# A two-helix minibinder against a Naegleria GyrI-like protein

The starting design was a 65-residue minibinder that laid its second helix along a GyrI-like small molecule binding domain-containing protein from Naegleria.

Target sequence: MSSHTQTTTKIDIPSPTLVTLPQKFFLGIKRNHVSLVSGNFGEWIQETYRQAIEAIPQLEYKAQTSIPIAFYHRFGSHEDVDLENAIFVDLNELGVSVQQVKEKLKELNHNAKNKMEINSIENGEYLTLRFVGPYDMLEQVWSKFMKSMEELQYEMAGPCWEEYWNSPTEVKSPNELITVLYQKVAPKKK

Starting binder: MKMTEEELKEEVKKEVKELAERLDKLMESDDDDDDKRKERMIIILAMATLYIYLALYLFWKRRRQ

Computed backbone of the complex, before any changes:
């Protein structure tokens, strides 16, 4: 009997932790006012990550270590989200400057459907949570994340993002999915 | 067994519809407190993540090149 037939096994949702992150650069494609329920949302997601992964050989030969991420810059409604699909890049490991990447992106963007840009997260304090489990639990995971942020007396102070370390079509069980959550935070002023 | 791309698409579509309906019900109230705003964010995050995981099928295939 396979392990997935054990329905009484509970998936643990760990407590988030506070971390200090340095400035980190990423290649991203941003779209404002995205509708999650539009007929072309899924196609846009696929196209943007395809663009990102196909650009990596021209900037870096370590595509196998690139982790797809999504930044959430603004939450209006399910029909109005500012979203950015991205991958982190290590400019020091690449041996290039930000300006060199911008010049290369100008070339790649000339005929591209979506414009890719290089940006960074700020050095600062972030709350993070590494979750191992099925994606249909991410609602409960984010709920615990937000509750813990309040209990720790922190407030949201910038964007949040998710890192997707593996795929639901490649794991032996949904319980093996790895999603890492981040939220930029600052102490509550009250 | 591994889920096919088509099975994943249908699951995502169904789950997104259910989450959108929950969000619509949440927004029927005129309340605009912190708990409501956080719940809205959480539902939006769950909806977007379902589509992103679907899209990552192609990303992971190409990463293996």
């Amino acid at each position: 009997m396979s392990s997935h037939t054990q329905t009484t096994t509970k998936i643990d949702i760990p407590s988030p932790t506070l971390v200090t992150l340095p400035q980190k650069f990423f290649l991203g494609i941003k779209r404002n006012h995205v509708s999650l329920v539009s007929g072309n949302f899924g196609e846009w997601i696929q196209e943007t990550y395809r663009q990102a992964i196909e650009a990596i050989p021209q900037l870096e030969y370590k595509a196998q270590t690139s982790i797809p991420i999504a930044f959430y810059h603004r939450f209006g409604s399910h029909e109005d989200v500012d979203l950015e699909n991205a991958i982190f890049v290590d400019l020091n490991e690449l041996g290039v400057s930000v300006q060199q990447v911008k010049e290369k992106l100008k070339e790649l963007n000339h005929n591209a459907k979506n414009k890719m840009e290089i940006n960074s997260i700020e050095n600062g304090e972030y709350l993070t949570l590494r979750f191992v489990g099925p994606y249909d639990m991410l609602e409960q995971v984010w709920s615990k994340f937000m509750k813990s942020m309040e209990e720790l007396q922190y407030e949201m102070a910038g964007p949040c993002w998710e890192e997707y370390w593996n795929s639901p079509t490649e794991v032996k069980s949904p319980n093996e999915l790895i999603t890492v959550l981040y939220q930029k935070v600052a102490p509550k002023k009250k | 067994m591994k889920m096919t791309e088509e099975e994943l698409k249908e699951e995502v579509k169904k789950e997104v519809k259910e989450l959108a309906e929950r969000l619509d019900k949440l927004m029927e109230s005129d309340d605009d407190d912190d708990d409501k705003r956080k719940e809205r964010m959480i539902i939006i995050l769950a909806m977007a993540t379902l589509y992103i995981y679907l899209a990552l099928y192609l990303f992971w295939k190409r990463r293996r090149q």

Binder residues 41 to 56 made mostly hydrophobic contacts, notably with the target's aromatic Y72, F75, Y135, W142 and Y164. At the edges, binder R22 and K38 formed salt bridges with target E139 and E150. Every structure and every effect on binding here was computed, not measured.

## Along the second helix

The L8V/R40K/I42T mutant was predicted to match the starting design, which stayed the current lead. Binder L8 and R40 had only grazed the target, so little was at stake there. The smaller T42 lost target M146 but still lay against E139, W142 and S143.

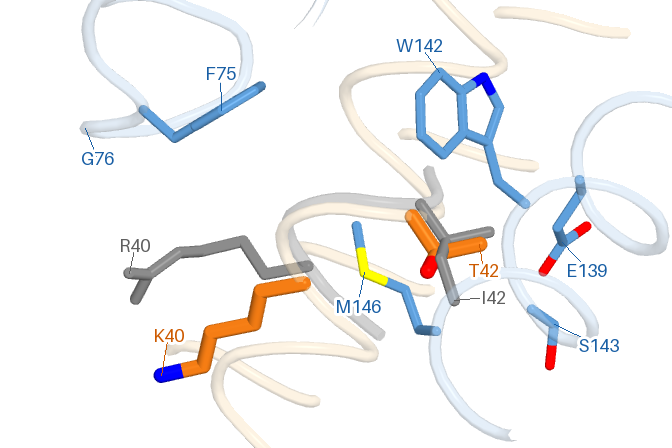
I42T and R40K near target F75, E139, W142 and M146, with old side chains gray, new ones orange and target residues blue. The close-ups each come from a single predicted structure, whose polar contacts are dashed; only those that persist from model to model count as bonds in the text.

Y53M/L56F was expected to bind more weakly than the current lead. Binder Y53 had nestled among target Y135, Y164, P168 and L177 and hydrogen-bonded to T179, while L56 had met target Y49, P68 and Y164. The mutant could not be placed reliably, so its contacts were unknown, though methionine lacks both the ring and the hydroxyl that Y53 had used.

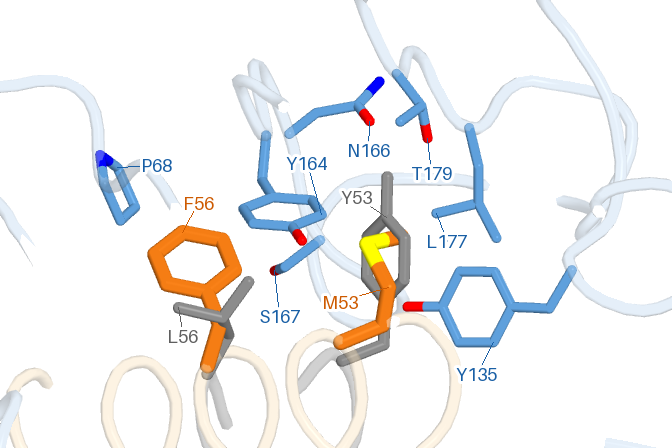
Y53M and L56F near target P68, Y135, Y164 and T179.

The predicted affinity of R62E came out far ahead, and it became the current lead. Binder R62 had put a positive charge beside target R50, and glutamate turned that apparent repulsion into a salt bridge. With only one substitution made, the gain belonged to this position.

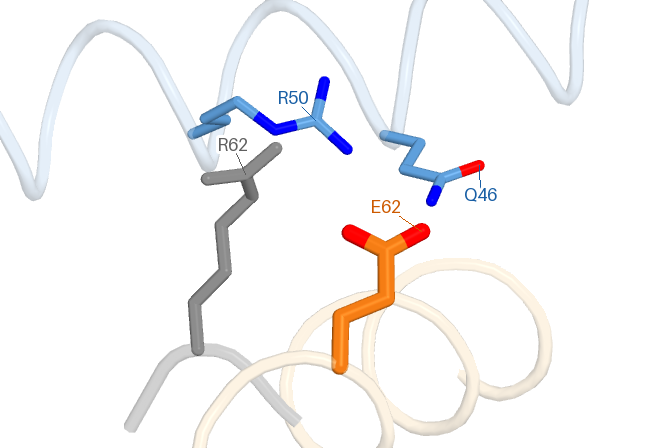
R62E near target Q46 and R50, with the old binder laid onto the new pose.

## The middle of the interface

As for A46T/T49S, the binder ended up binding worse in the prediction, and the pair was dropped. Binder T46 touched target E139, as alanine had. S49 kept the hydrogen bond to target E162 but, lacking threonine's methyl group, lost L138. Either change could have been responsible.

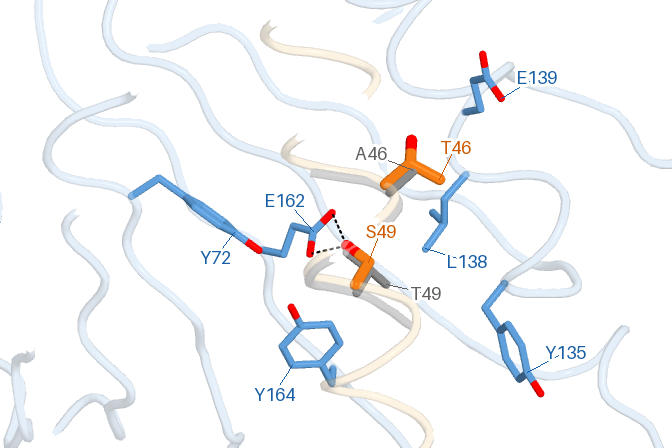
A46T and T49S near target L138, E139 and E162.

In our screen, L8F/L45I/T49S was predicted to strengthen binding, and all three were carried forward. Binder L8 had made no lasting contact, whereas F8 reached target Y135 and P168, both good partners for an aromatic ring. Binder I45 kept leucine's contacts with target Y72, F75 and W142, and S49 still bonded to E162. The new ring was a plausible source of the gain, though it was not tested alone. Serine's presence here shifted suspicion for the previous loss toward A46T.

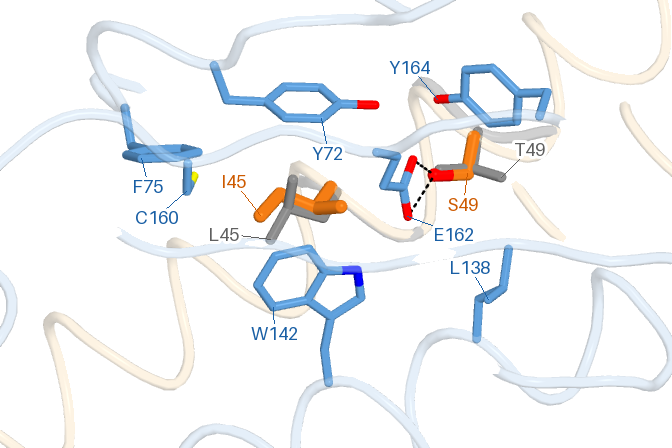
L45I and T49S near target Y72, F75, W142 and E162.

Against the current lead, A46L/L50V lost on predicted affinity. Binder L46 added target L138 to its contact with E139, and V50 stayed on target Y135. The contacts did not explain the loss, but both mutants that enlarged A46 had fallen behind, hinting at limited room.

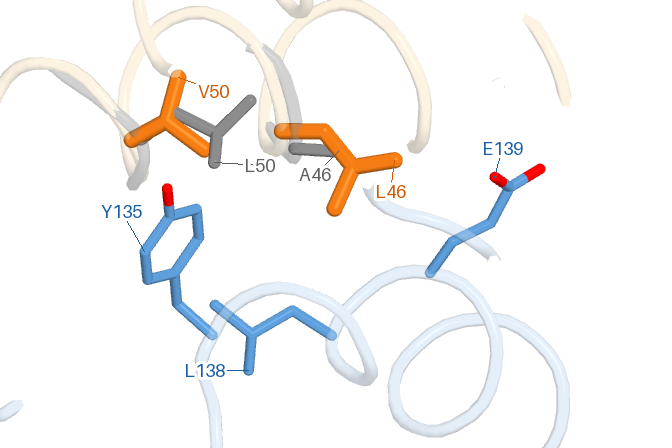
A46L and L50V near target Y135, L138 and E139.

## The C-terminal turns

A55K was predicted to underperform the current lead by a wide margin. Binder A55 had sat against target I45 and Q46. Lysine met target G42 and I45 instead, and the whole binder shifted, giving up contacts with target R50, H78 and P168. A long, charged side chain probably could not fit so close to the target helix.

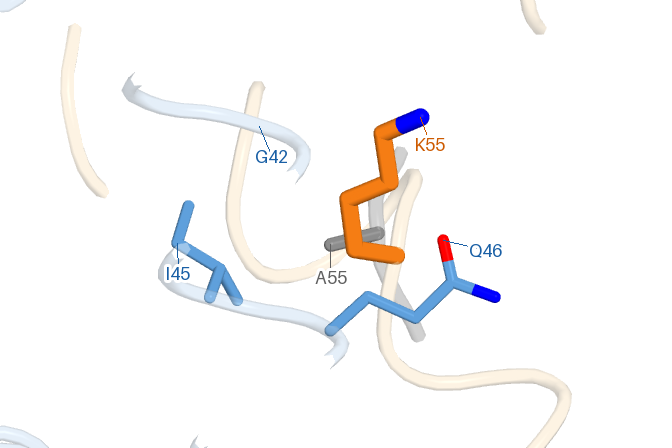
A55K near target G42, I45 and Q46.

W60D/R63M was expected to bind more strongly, and it took over as the current lead. Binder W60 had simply rested on target S167 and T169, whereas aspartate hydrogen-bonded to both, despite the like charge of target E170 nearby. Neither arginine nor methionine at binder position 63 held a contact, so D60 was the likelier contributor.

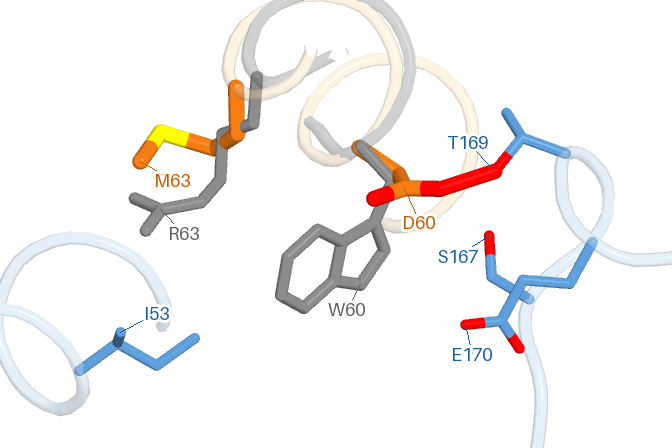
W60D and R63M near target I53, S167, T169 and E170.

The computed affinity of L56F, this time alone, came out behind. Phenylalanine touched the same target residues as leucine, Y49, P68 and Y164, but binder M1 lost its backbone hydrogen bonds to target P168 and V171. The rigid ring may have crowded this site and loosened the neighbouring N-terminus.

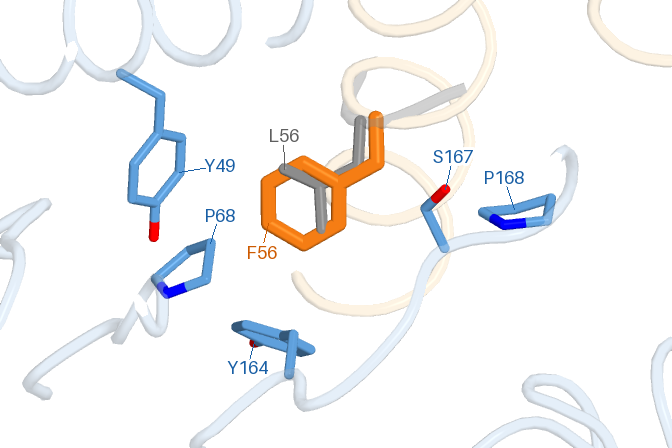
L56F near target Y49, P68, Y164 and P168.

## The aromatic patch and its edges

With A48Y/I52V, modelled binding ended up far worse. Binder A48 had touched target L36, F41 and Y72. Tyrosine reached further, to target W44, I45, A70 and L83, and hydrogen-bonded to N85, while V52 kept isoleucine's partners. Binder M1 again lost its hold on target P168 and V171. Extra contacts were evidently not enough, perhaps because the ring disturbed the seating of the helix.

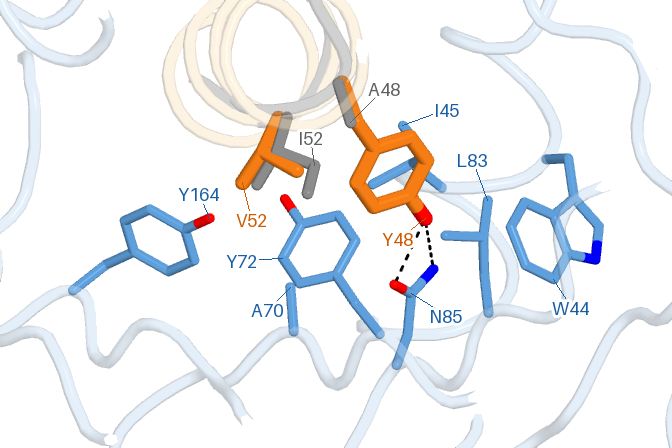
A48Y and I52V near target W44, I45, Y72, N85 and Y164.

I45Y/L58V was predicted to weaken binding sharply. Binder Y45 added target M146 and C160 to isoleucine's three aromatic partners, and V58 stayed on target Q46. However, binder M41 lost target C160 and binder I44 lost target V81. I suspected that tyrosine overfilled a site that had accepted leucine and isoleucine.

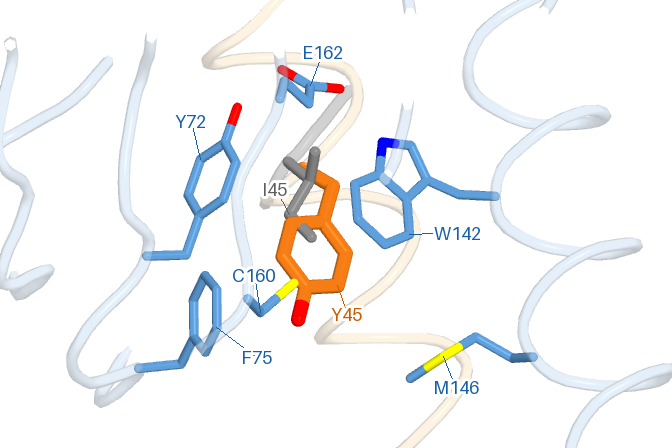
I45Y near target Y72, F75, W142, M146 and C160.

Against the current lead, A20M/I43E lost heavily on predicted affinity. Binder M20 added target V37 to alanine's contact with H78. Binder I43 had only brushed target E139, and glutamate now set one negative charge against another. That repulsion was the more obvious liability, although the two substitutions were never separated.

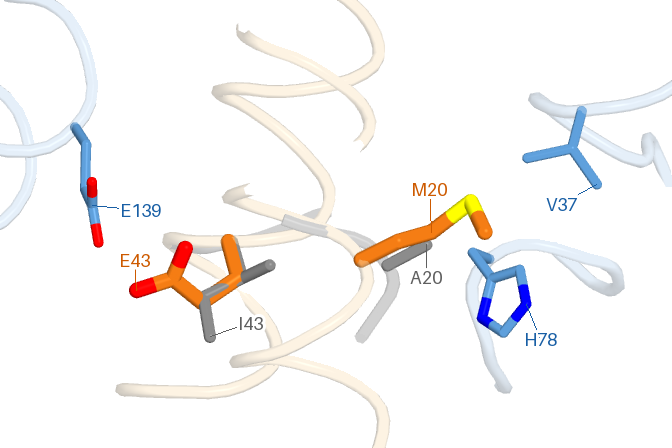
A20M and I43E near target V37, H78 and E139.

E15Y/K38E/L56Q was predicted to match the current lead and was not kept. Binder Y15 replaced a like-charge approach to target D136 with a hydrogen bond. Meanwhile, binder E38 forfeited lysine's salt bridge to target E150, and Q56 kept only target Y164 of leucine's partners. Gains and losses may have cancelled.

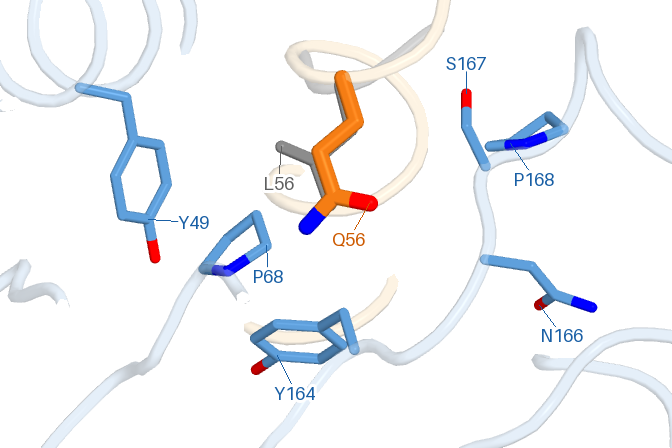
L56Q near target Y49, P68 and Y164.

## The target helix and the rim

E11L/L56Y was expected to bind more weakly than the current lead. Binder L11 found target Y135, where glutamate had made no stable contact, and Y56 added target I45 to leucine's partners. As with L56F, binder M1 lost its backbone bond to target P168, consistent with an aromatic ring being too bulky at position 56.

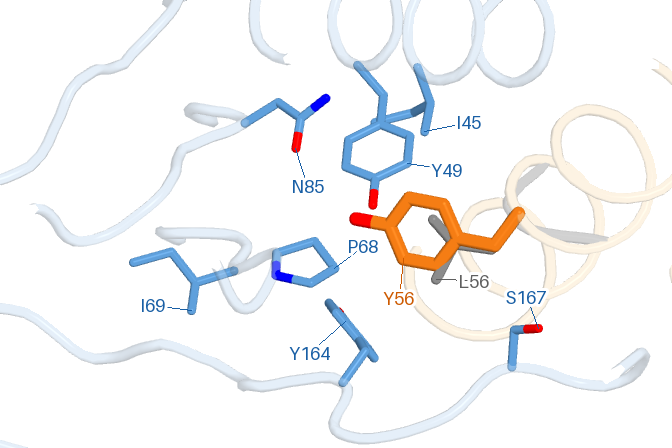
L56Y near target I45, Y49, P68 and Y164.

The predicted affinity of M47F/F59R/D60K came out far behind, and no trustworthy pose emerged. Binder M47 had lain on target L36 and H78, F59 on target R50 and I53, and D60 had bonded to target S167 and T169. Arginine could have revived the repulsion with R50, and lysine cannot accept hydrogen bonds as aspartate does, but these remained guesses.

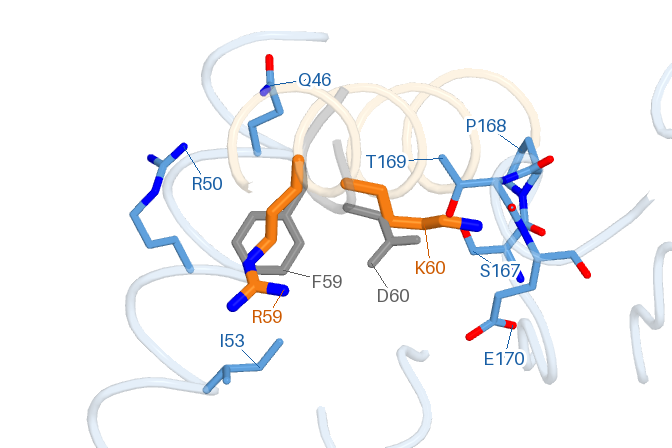
F59R and D60K near target R50, I53, S167 and T169, with the mutant laid onto the earlier design's pose.

As for E11L/A55L, the binder was predicted to bind worse. Binder L11 again reached target Y135, and L55, like the earlier lysine, extended to target G42. This fitted a shortage of space at position 55, though E11L had now appeared in two weaker mutants and could have shared the blame.

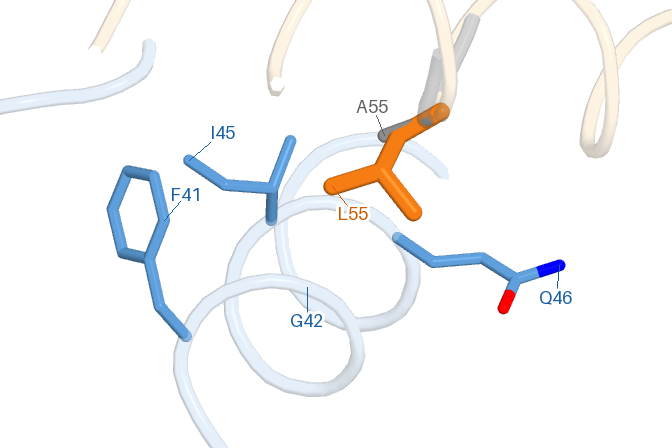
A55L near target F41, G42, I45 and Q46.

Y51Q/F59L was predicted to strengthen binding and became the current lead. Binder Q51 kept tyrosine's contact with target F41 and added a hydrogen bond to the backbone of target L36. Binder L59 stayed on target R50 and exchanged I53 for Q46 and Y49, while binder E62 gained a hydrogen bond to target Q46. Either smaller side chain might have let the helix settle better.

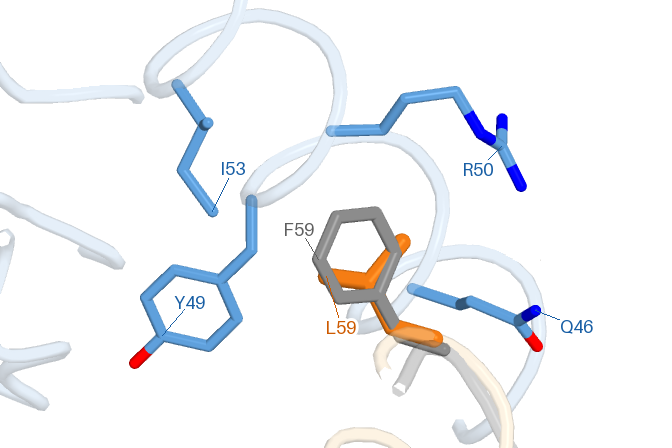
F59L near target Q46, Y49, R50 and I53.

Against the current lead, M41L tied on predicted affinity and was not adopted. Leucine lay on target F75 and M156 just as methionine had, suggesting that either moderate hydrophobic side chain would serve.

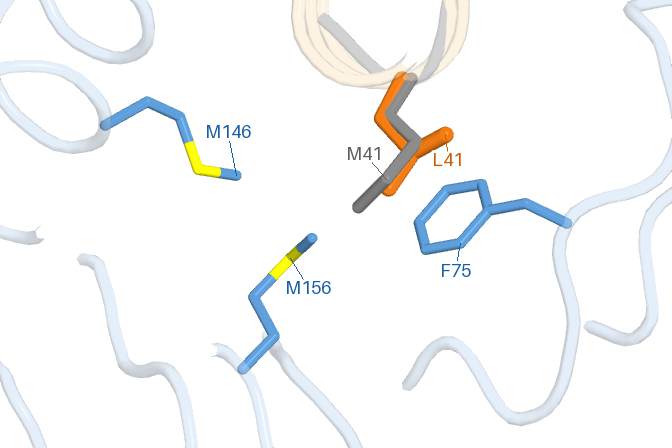
M41L near target F75, M146 and M156.

## The interface as a whole

The best design carried L8F/L45I/T49S/Y51Q/F59L/W60D/R62E/R63M. It was predicted to bind far better than the start, with a confidently modelled interface.

Final binder: MKMTEEEFKEEVKKEVKELAERLDKLMESDDDDDDKRKERMIIIIAMASLQIYLALYLLDKEMRQ

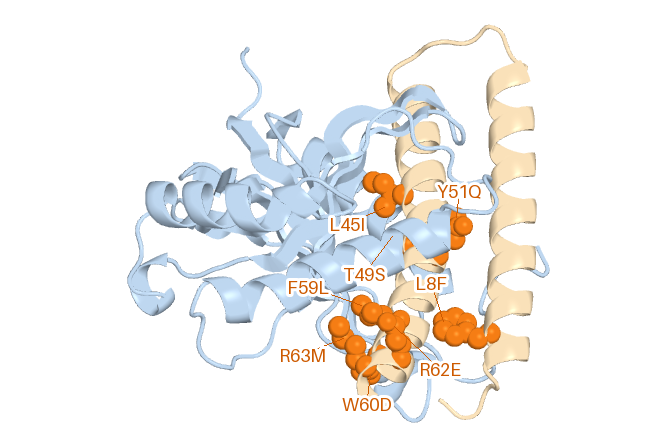
The final complex, with the target pale blue, the binder pale orange and side chains that differ from the start as orange spheres.

The predictions favored a helix with a compact hydrophobic core: methionine or leucine at binder position 41, isoleucine or leucine at 45, isoleucine at 52 and leucine at 56 and 59, with alanines at 46, 48 and 55. Binder F8 and Y53 supplied rings against target Y135 and P168, beside the backbone bonds from binder M1.

Polar side chains were favored where they had a definite partner. The clearest case was binder E62 opposite target R50. Binder S49 against target E162, Q51 against the backbone of target L36, and D60 against target S167 and T169 also fitted, though each arrived with other substitutions.

The predictions argued against lysine at binder position 55 and phenylalanine at 56. Less directly, they disfavored enlarging the alanines, tyrosine at 45, 48 or 56, removing Y53, and placing like charges beside target R50 or E139. On this target, a bigger side chain often touched more residues and still gave weaker predicted binding.